# Mutating a nanobody against a YCII-related domain

The binder covers a surface where helix meets sheet on a YCII-related domain-containing protein from Actinomycetes. Acidic side chains dot this patch, with hydrophobic spots and accessible strand backbone between them. All structures and changes in binding described here come from computation, with none measured.

Target sequence: MSVGIFIHWKFKVVSDDELFKHADLLTEALLEQERCTPEVKDSAVSADRGGAVVEIELSVEAASEDEALAVGQSAVRAALHASGWGTPQWPTHNEMRSLLPTDLETTPLGHP

Starting nanobody (VHH): QVQLQESGGGLVQAGGSLRLSCAASGRTLSRLFIGWFRQAPGTEREFVAAIRWRSGRTYYADSVKGRFTISIDKAKNTVYLQMNSLKPEDTAVYYCAAARVNSRYGGYDYWGQGTQVTVSS

In silico complex, binder last:
């Protein structure tokens, strides 16, 4: 079990004065996912008010790319839900069903 | 409450190299992106590079990719910007900045005072 999969998601959002506060809540929710699911690592959130986007990055250690994607998608879905994605406080497109990543990079992890 | 202090700016000839340092202090540095922005007179502030404290993952503007390297020394709480193959277009005041959420277009929460880099022909 030694494959690290870096996964990137980009989401179109309604950009307003609260964008970075919402991104901060998402950051905390992802850190909780790292605690609960140790295979999930190195989460990061980026936000761009001008482009009206939020980006999520993380890595998953798994036996395969498909397994890593499934674990990563589950973690992101939980974090988006916990941070209020799709509520009146954080209006977004309704994209939680698919959670299709915008980029995947397979990176060999060091072997013990 | 994060404090940032830049150093290492100066005058250098085109093709030369310079290393900027950003000493960071404060609580919860592990949750931050630390990065560099630059601004030349009459222009808007421009993203240069950032590093995620926890992971070491790096992010670069296209204009500096391959020439600049951002790195971190966690023991010294210091982020470095190694600038190689400098061009006159790199002349600017370079600011260290920090944020919990990365942004390539501004939106960083903490800023240093800036250090001048001048690249002569």
């Amino acid at each position: 079990m030694s494959v690290g999969i870096f996964i990137h998601w980009k989401f179109k959002v309604v950009s307003d004065d609260e964008l970075f506060k919402h991104a901060d809540l998402l950051t905390e929710a992802l850190l909780e996912q790292e605690r609960c699911t140790p295979e999930v690592k190195d989460s990061a959130v980026s936000a761009d008010r001008g482009g009206a986007v939020v980006e999520i990055e993380l890595s998953v250690e798994a036996a395969s790319e498909d397994e890593a994607l499934a674990v990563g998608q589950s973690a992101v879905r939980a974090a988006l839900h916990a941070s209020g994605w799709g509520t009146p406080q954080w209006p977004t497109h309704n994209e939680m069903r698919s959670l299709l990543p915008t980029d995947l990079e397979t990176t060999p992890l060091g072997h013990p | 409450q994060v404090q940032l202090q830049e150093s290492g700016g100066g005058l250098v000839q085109a093709g030369g190299s310079l290393r900027l340092s950003c000493a960071a202090s404060g609580r919860t540095l592990s949750r931050l992106f630390i990065g560099w922005f630059r601004q030349a007179p009459g222009t808007e502030r421009e993203f240069v590079a950032a590093i995620r404290w926890r992971s070491g993952r790096t992010y670069y503007a296209d204009s500096v990719k391959g020439r600049f390297t951002i790195s971190i020394d966690k023991a010294k709480n210091t982020v470095y910007l190694q600038m190689n193959s400098l061009k006159p277009e790199d002349t600017a005041v370079y600011y260290c900045a920090a944020a919990r959420v990365n942004s390539r277009y501004g939106g960083y929460d903490y800023w240093g005072q800036g250090t001048q880099v001048t690249v002569s022909s």

Numbering is sequential along each chain, without an antibody scheme. Target residues are labelled as such, and all others belong to the nanobody, whose binding loops are CDR1, CDR2 and CDR3. Each trial mutates the parent sequence, meaning the best design so far.

## Trial 1: R57Y+Y59N

Predicted affinity falls sharply with R57Y+Y59N. In the parent's CDR2, R57 rests against target F6, while Y59 lies against target E57 and hydrogen-bonds to it. The variant cannot be placed reliably, so its contacts are unknown. Asparagine may be too short to replace Y59, and losing arginine's charge may also matter on this acidic surface.

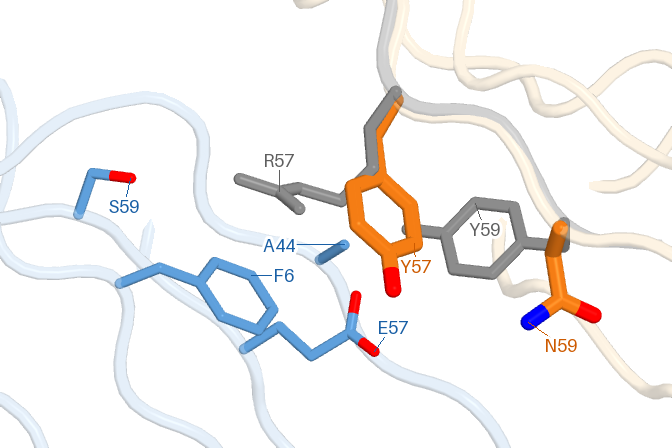
R57Y+Y59N laid onto the parent's pose near target F6, A44, E57 and S59, with old side chains gray, new ones orange and target residues blue. Each close-up shows one of several predicted models, with close polar atoms joined by dashes; a bond that most other predictions lack is treated as absent in the text.

## Trial 2: F33S+S55Q

F33S+S55Q ranks worse than the parent sequence. F33 in CDR1 covers target A44, and S55 in CDR2 only grazes target D42. The variant's position is uncertain. Replacing an aromatic ring with a small hydroxyl plausibly removes useful hydrophobic contact, although the longer glutamine could share the blame.

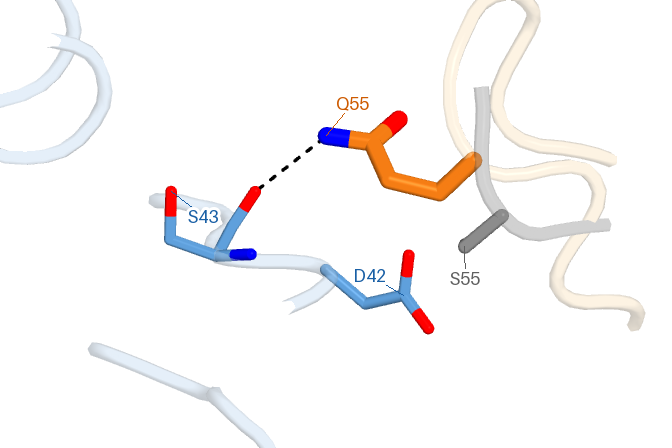
S55Q beside target D42 and S43.

## Trial 3: Y59L+G107Y

The Y59L+G107Y variant underperforms in silico. Leucine has no hydroxyl to continue Y59's hydrogen bond with target E57. In CDR3, G107 just brushes target F20, and tyrosine adds bulk where the loop may need glycine's flexibility. With no dependable model of the complex, either explanation remains open.

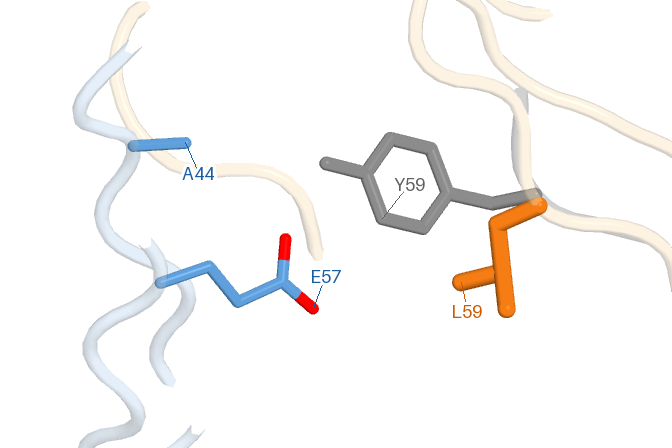
Y59L overlaid on the parent's pose near target A44 and E57.

## Trial 4: R31G+N102P

By the model, R31G+N102P is much less likely to bind. R31 in CDR1 makes only glancing contact with target L31, but N102 in CDR3 forms backbone-to-backbone hydrogen bonds with target V45 and A47, much like a strand joining a sheet. No clear binding mode emerges. Proline lacks a backbone NH, making disruption of that pairing a reasonable suspicion.

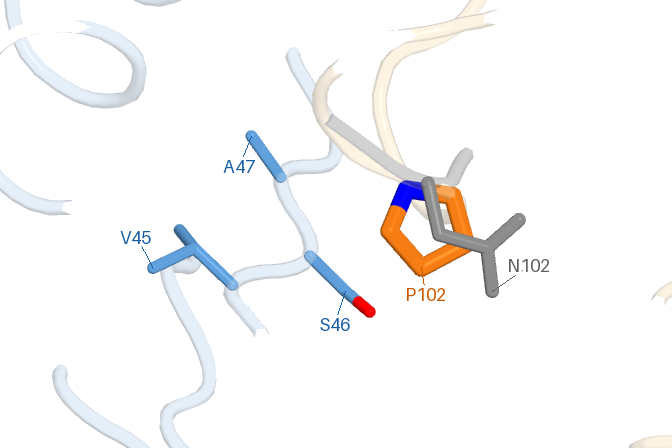
N102P set onto the parent's pose beside target V45, S46 and A47.

## Trial 5: R52T+S55T+R100G+N102Y

Together, R52T+S55T+R100G+N102Y cause a steep decrease in predicted affinity. In the parent, R52 of CDR2 hydrogen-bonds to the backbone of target S43, and R100 of CDR3 forms salt bridges with target D24 and E28. Both charges go, while tyrosine may crowd the strand pairing at 102. The complex is too uncertain to single out a cause.

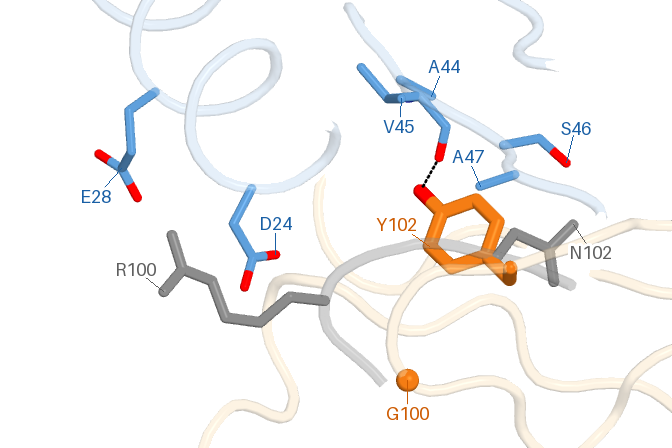
N102Y and R100G with target D24, E28 and A44 through A47.

## Trial 6: F33V+Y59H

F33V+Y59H ranks far below the parent sequence. Valine stays hydrophobic but offers less surface to target A44. Histidine can hydrogen-bond, yet has less reach than tyrosine toward target E57. The model finds no convincing placement, so shorter reach is only a possible reason.

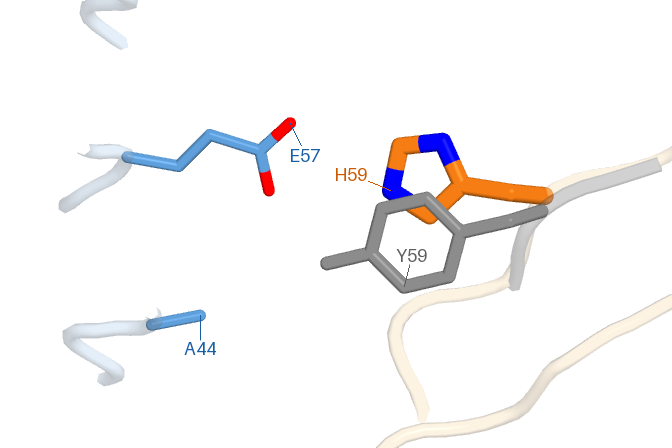
Y59H superimposed on the parent's pose near target A44 and E57.

## Trial 7: R52L+A99S

Predicted affinity rises with R52L+A99S, and this variant becomes the parent sequence. L52 only skims target S43 and A44, giving up arginine's hydrogen bond and closer packing. Nearby R54 gains a hydrogen bond to the target S43 backbone, perhaps compensating. Position 99 in CDR3 has no consistent target contact as either alanine or serine. These contacts do not clearly explain the gain.

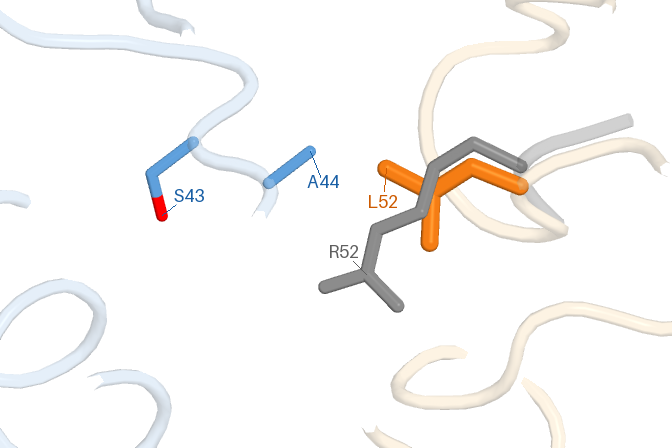
R52L next to target S43 and A44.

## Trial 8: S55D+R100T

S55D+R100T underperforms badly in silico. S55 now sits against target D42, so aspartate would put like charges together. Threonine cannot maintain R100's salt bridges to target D24 and E28. The variant has no trustworthy docked structure, but both mutations make the binder more negative, which probably suits this patch poorly.

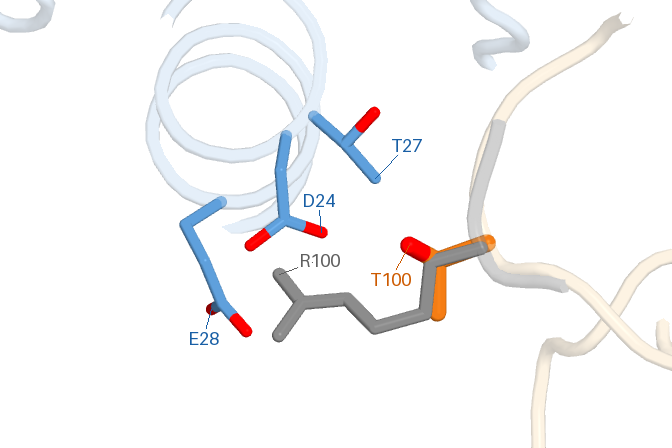
R100T laid onto the parent's pose near target D24, T27 and E28.

## Trial 9: R31H+G106I

With R31H+G106I, predicted affinity decreases. H31 leans on target L31 just as arginine does, while I106 in CDR3 loses glycine's faint contact with target F20. Elsewhere, N102 gains a hydrogen bond to target S46, but V101 leaves target F20 and S103 loses its hydrogen bond to the target A47 backbone. The branched isoleucine may be reshaping the loop, though its effect is not isolated.

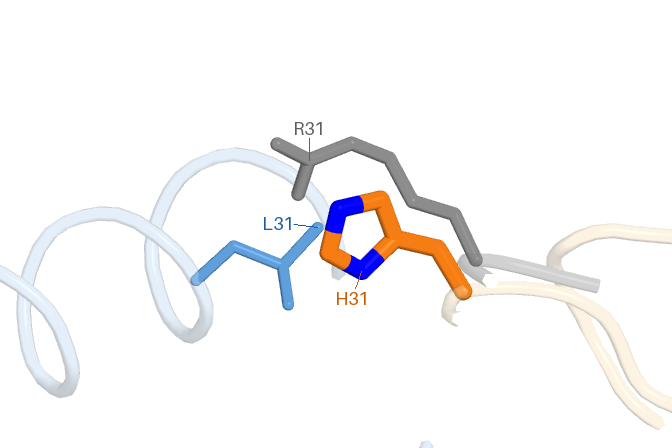
R31H against target L31.

## Trial 10: R57K+R100Y+N102Q+Y105W

The model rates R57K+R100Y+N102Q+Y105W as far less likely to bind and cannot settle on a complex. Lysine keeps the charge near target F6, glutamine lengthens the side chain beside target S46, and tryptophan enlarges the CDR3 ring that rests on target D48. Tyrosine at 100 removes the charge facing target D24 and E28, a plausible cost shared with the earlier R100 mutations.

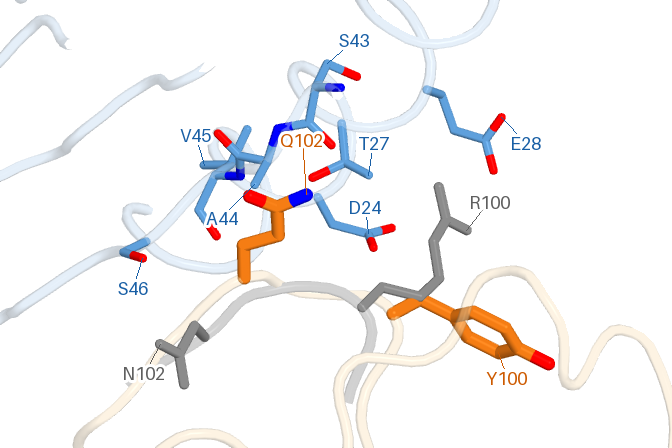
R100Y and N102Q overlaid on the parent's pose near target D24, T27, E28 and S43 through S46.

## Trial 11: V101H+Y105A

V101H+Y105A ranks much worse. V101 in CDR3 nestles between helix and strand, among target F20, A23, D24, V45, S46 and A47. A larger, polar histidine may fit that space poorly, and alanine removes the ring lying on target D48. The new contacts cannot be modelled with confidence.

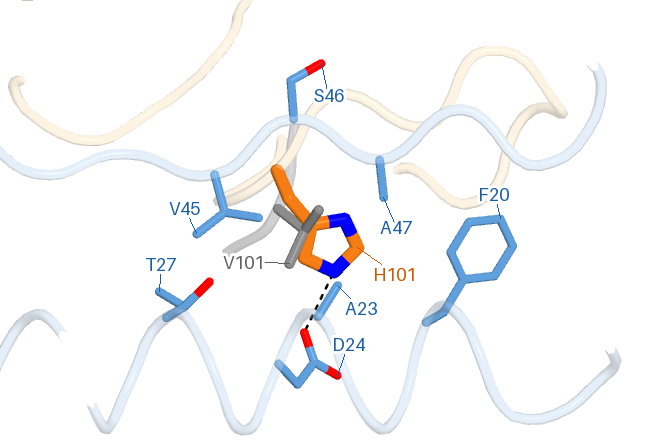
V101H among target F20, A23, D24, T27 and V45 through A47.

## Trial 12: R54L+Y59V+V101L+Y105N

Predicted affinity falls a long way for R54L+Y59V+V101L+Y105N. Leucine cannot reproduce R54's salt bridge to target E34 or its hydrogen bonds to target S43, and valine cannot hydrogen-bond to target E57. L101 may overfill valine's niche, while N105 offers less surface to target D48. Without a reliable structure, these possibilities cannot be separated.

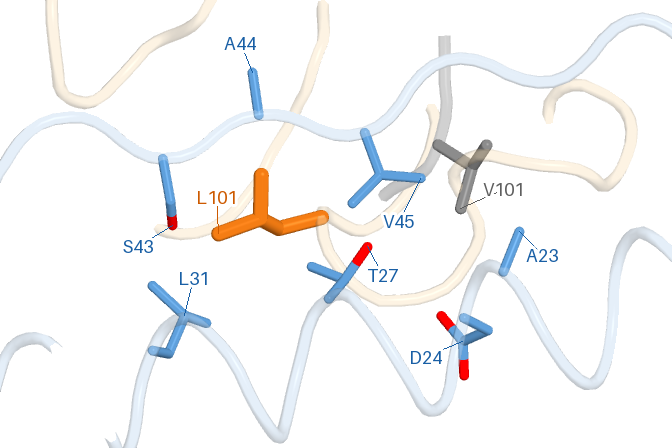
V101L set onto the parent's pose near target A23, D24, T27, L31 and S43 through V45.

## Trial 13: F33R+S55D

In silico, F33R+S55D underperforms by a wide margin, and its placement is unresolved. Arginine brings a charge to the nonpolar contact with target A44, while aspartate again faces target D42. Even on an acidic target, a positive charge probably needs a suitable partner nearby.

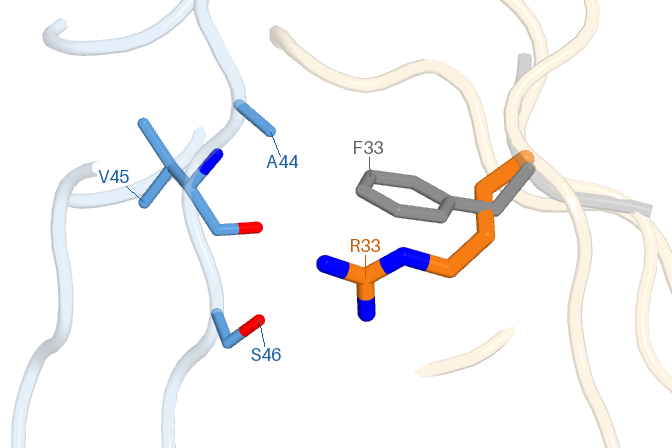
F33R superimposed on the parent's pose near target A44, V45 and S46.

## Trial 14: L52R+S103T+R104Y+Y105S

L52R+S103T+R104Y+Y105S outperforms the parent in silico and replaces it. In CDR3, R104 has no lasting target contact, whereas Y104 lies against target S46 and D48 and hydrogen-bonds to target E55. S105 gives up target D48 and merely brushes target F20, so the aromatic contact effectively moves one position. T103 stays against target F20 but loses serine's hydrogen bond to the target A47 backbone.

The restored R52 again packs against target A44 and hydrogen-bonds to the target S43 backbone. R54 loses that backbone bond and its salt bridge to target E34, and S55 leaves target D42. Meanwhile, new salt bridges join R31 to target E34 and R57 to target E105, and N102 hydrogen-bonds to target S46. Y104 is an attractive explanation, but the gain belongs to the whole combination.

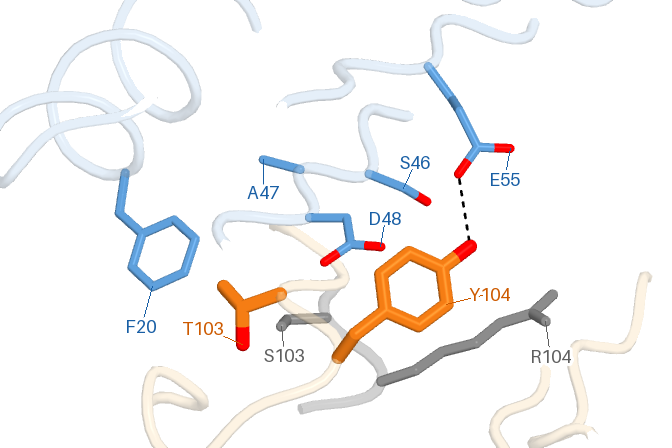
S103T and R104Y with target F20, S46, A47, D48 and E55.

## Trial 15: R31L+R54N

Predicted affinity decreases steeply with R31L+R54N. Leucine might still pack against target L31, but it cannot keep R31's salt bridge to target E34. Asparagine removes the salt bridge that R54 now makes with target D42. The binding mode is uncertain, and losing both charges together may be too costly.

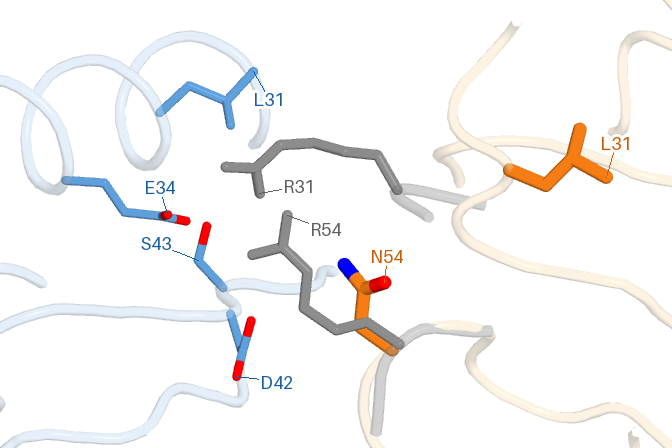
R54N and R31L laid onto the parent's pose near target L31, E34, D42 and S43.

## Trial 16: R54S+D109A

R54S+D109A is more likely to bind, by the model, and becomes the parent sequence. Serine replaces the salt bridge and packing at target D42 with a hydrogen bond, so arginine is dispensable here. Position 109 in CDR3 has no persistent target contact before or after, but removing its negative charge may ease repulsion from the acidic surface. R100 also gains contact with target T27, while F33 loses contact with target V45. Neither mutation can be credited alone.

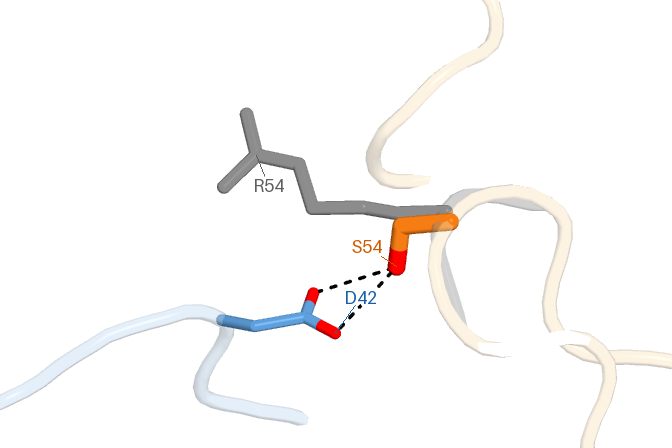
R54S beside target D42.

## Trial 17: Y59R+N102T

Y59R+N102T ranks far worse, and no credible complex results. Arginine could in principle pair with target E57, but may not reproduce the packing of tyrosine's ring. Threonine retains a backbone NH, yet its branched side chain may disturb N102's fit against target S46 and the pairing with target V45 and A47.

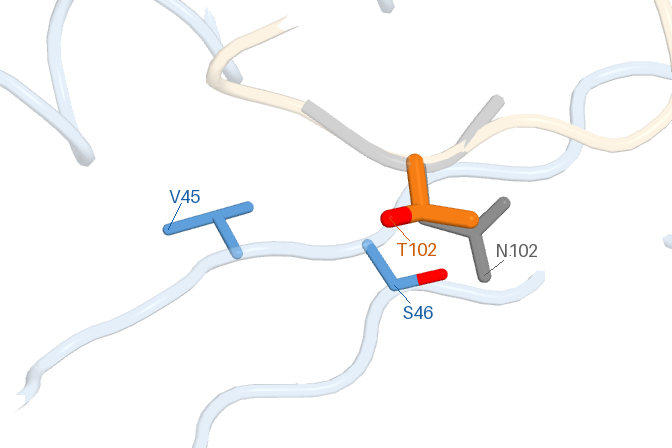
N102T next to target V45 and S46.

## Trial 18: R57T+Y59W

R57T+Y59W brings a large fall in predicted affinity. Threonine lacks the charge for R57's salt bridge to target E105 and probably the length to reach target F6. Tryptophan remains aromatic but presents a different hydrogen-bond donor to target E57. These are inferences from the parent, since the variant cannot be positioned with confidence.

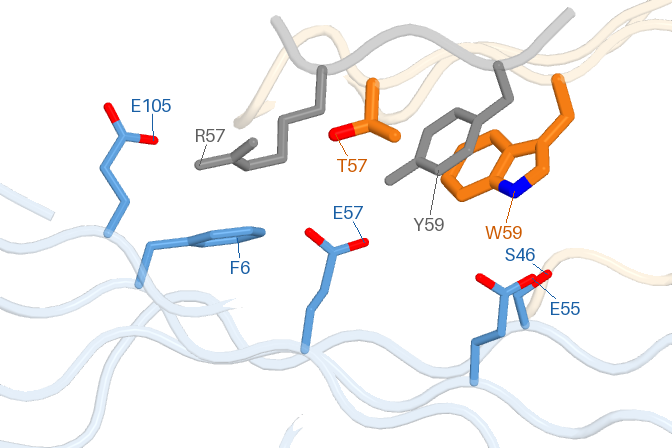
R57T and Y59W with target F6, S46, E55, E57 and E105.

## Trial 19: R57A+Y104L

The model finds R57A+Y104L much less likely to bind, with no well-defined complex. Alanine removes the side chain spanning target F6 and E105. Leucine cannot hydrogen-bond to target E55 and lacks the flat ring that covers target S46 and D48. Either loss could contribute.

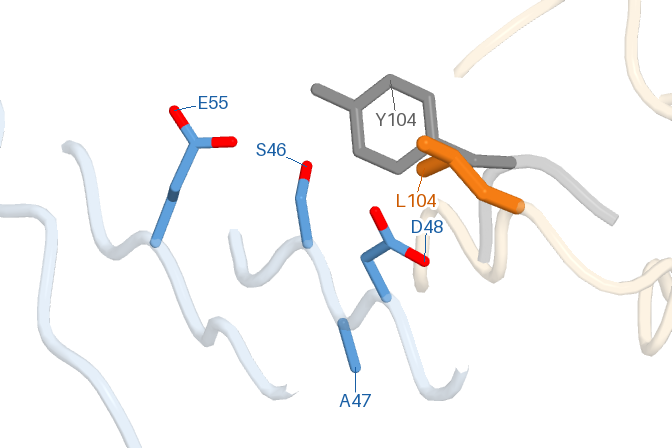
Y104L near target S46, A47, D48 and E55.

## The resulting design

The best design comes from trial 16. It ranks far better than the starting nanobody, and its interface is predicted with confidence. It carries R54S+A99S+S103T+R104Y+Y105S+D109A, with position 52 back to arginine.

Final sequence: QVQLQESGGGLVQAGGSLRLSCAASGRTLSRLFIGWFRQAPGTEREFVAAIRWSSGRTYYADSVKGRFTISIDKAKNTVYLQMNSLKPEDTAVYYCAASRVNTYSGGYAYWGQGTQVTVSS

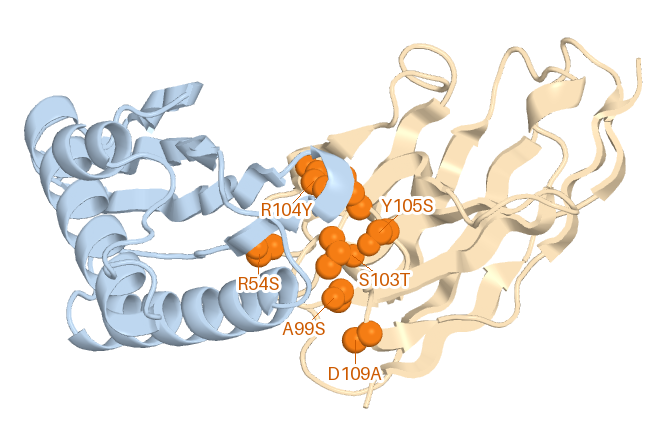
The whole final complex, with the target pale blue, the binder pale orange and side chains that differ from the start as orange spheres.

## What this target wants from a binder

The predictions favor a CDR3 that runs along the target's strand. N102 pairs with the backbone of target V45 and A47 and hydrogen-bonds to target S46. Around it, compact V101 fits against target A23 and V45, and T103 meets target F20. Aromatic rings supply further contact: F33 covers target A44, while Y59 and Y104 combine packing with hydrogen bonds to target E57 and E55, respectively.

They also favor arginines placed opposite acids: R31 with target E34, R52 with target D42, R57 with target E105 and R100 with target E28. Position 52 tolerates leucine in one setting, and small serines serve at 54 and, alongside Y104, at 105.

The changes to avoid, by these predictions, are aspartate at 55, larger side chains at 101, bulk at G106 or G107, and replacement of F33, R57, Y59, R100 or N102. Because every trial combines mutations, the evidence is strongest where different substitutions repeatedly accompany a loss, as at Y59, R100 and N102.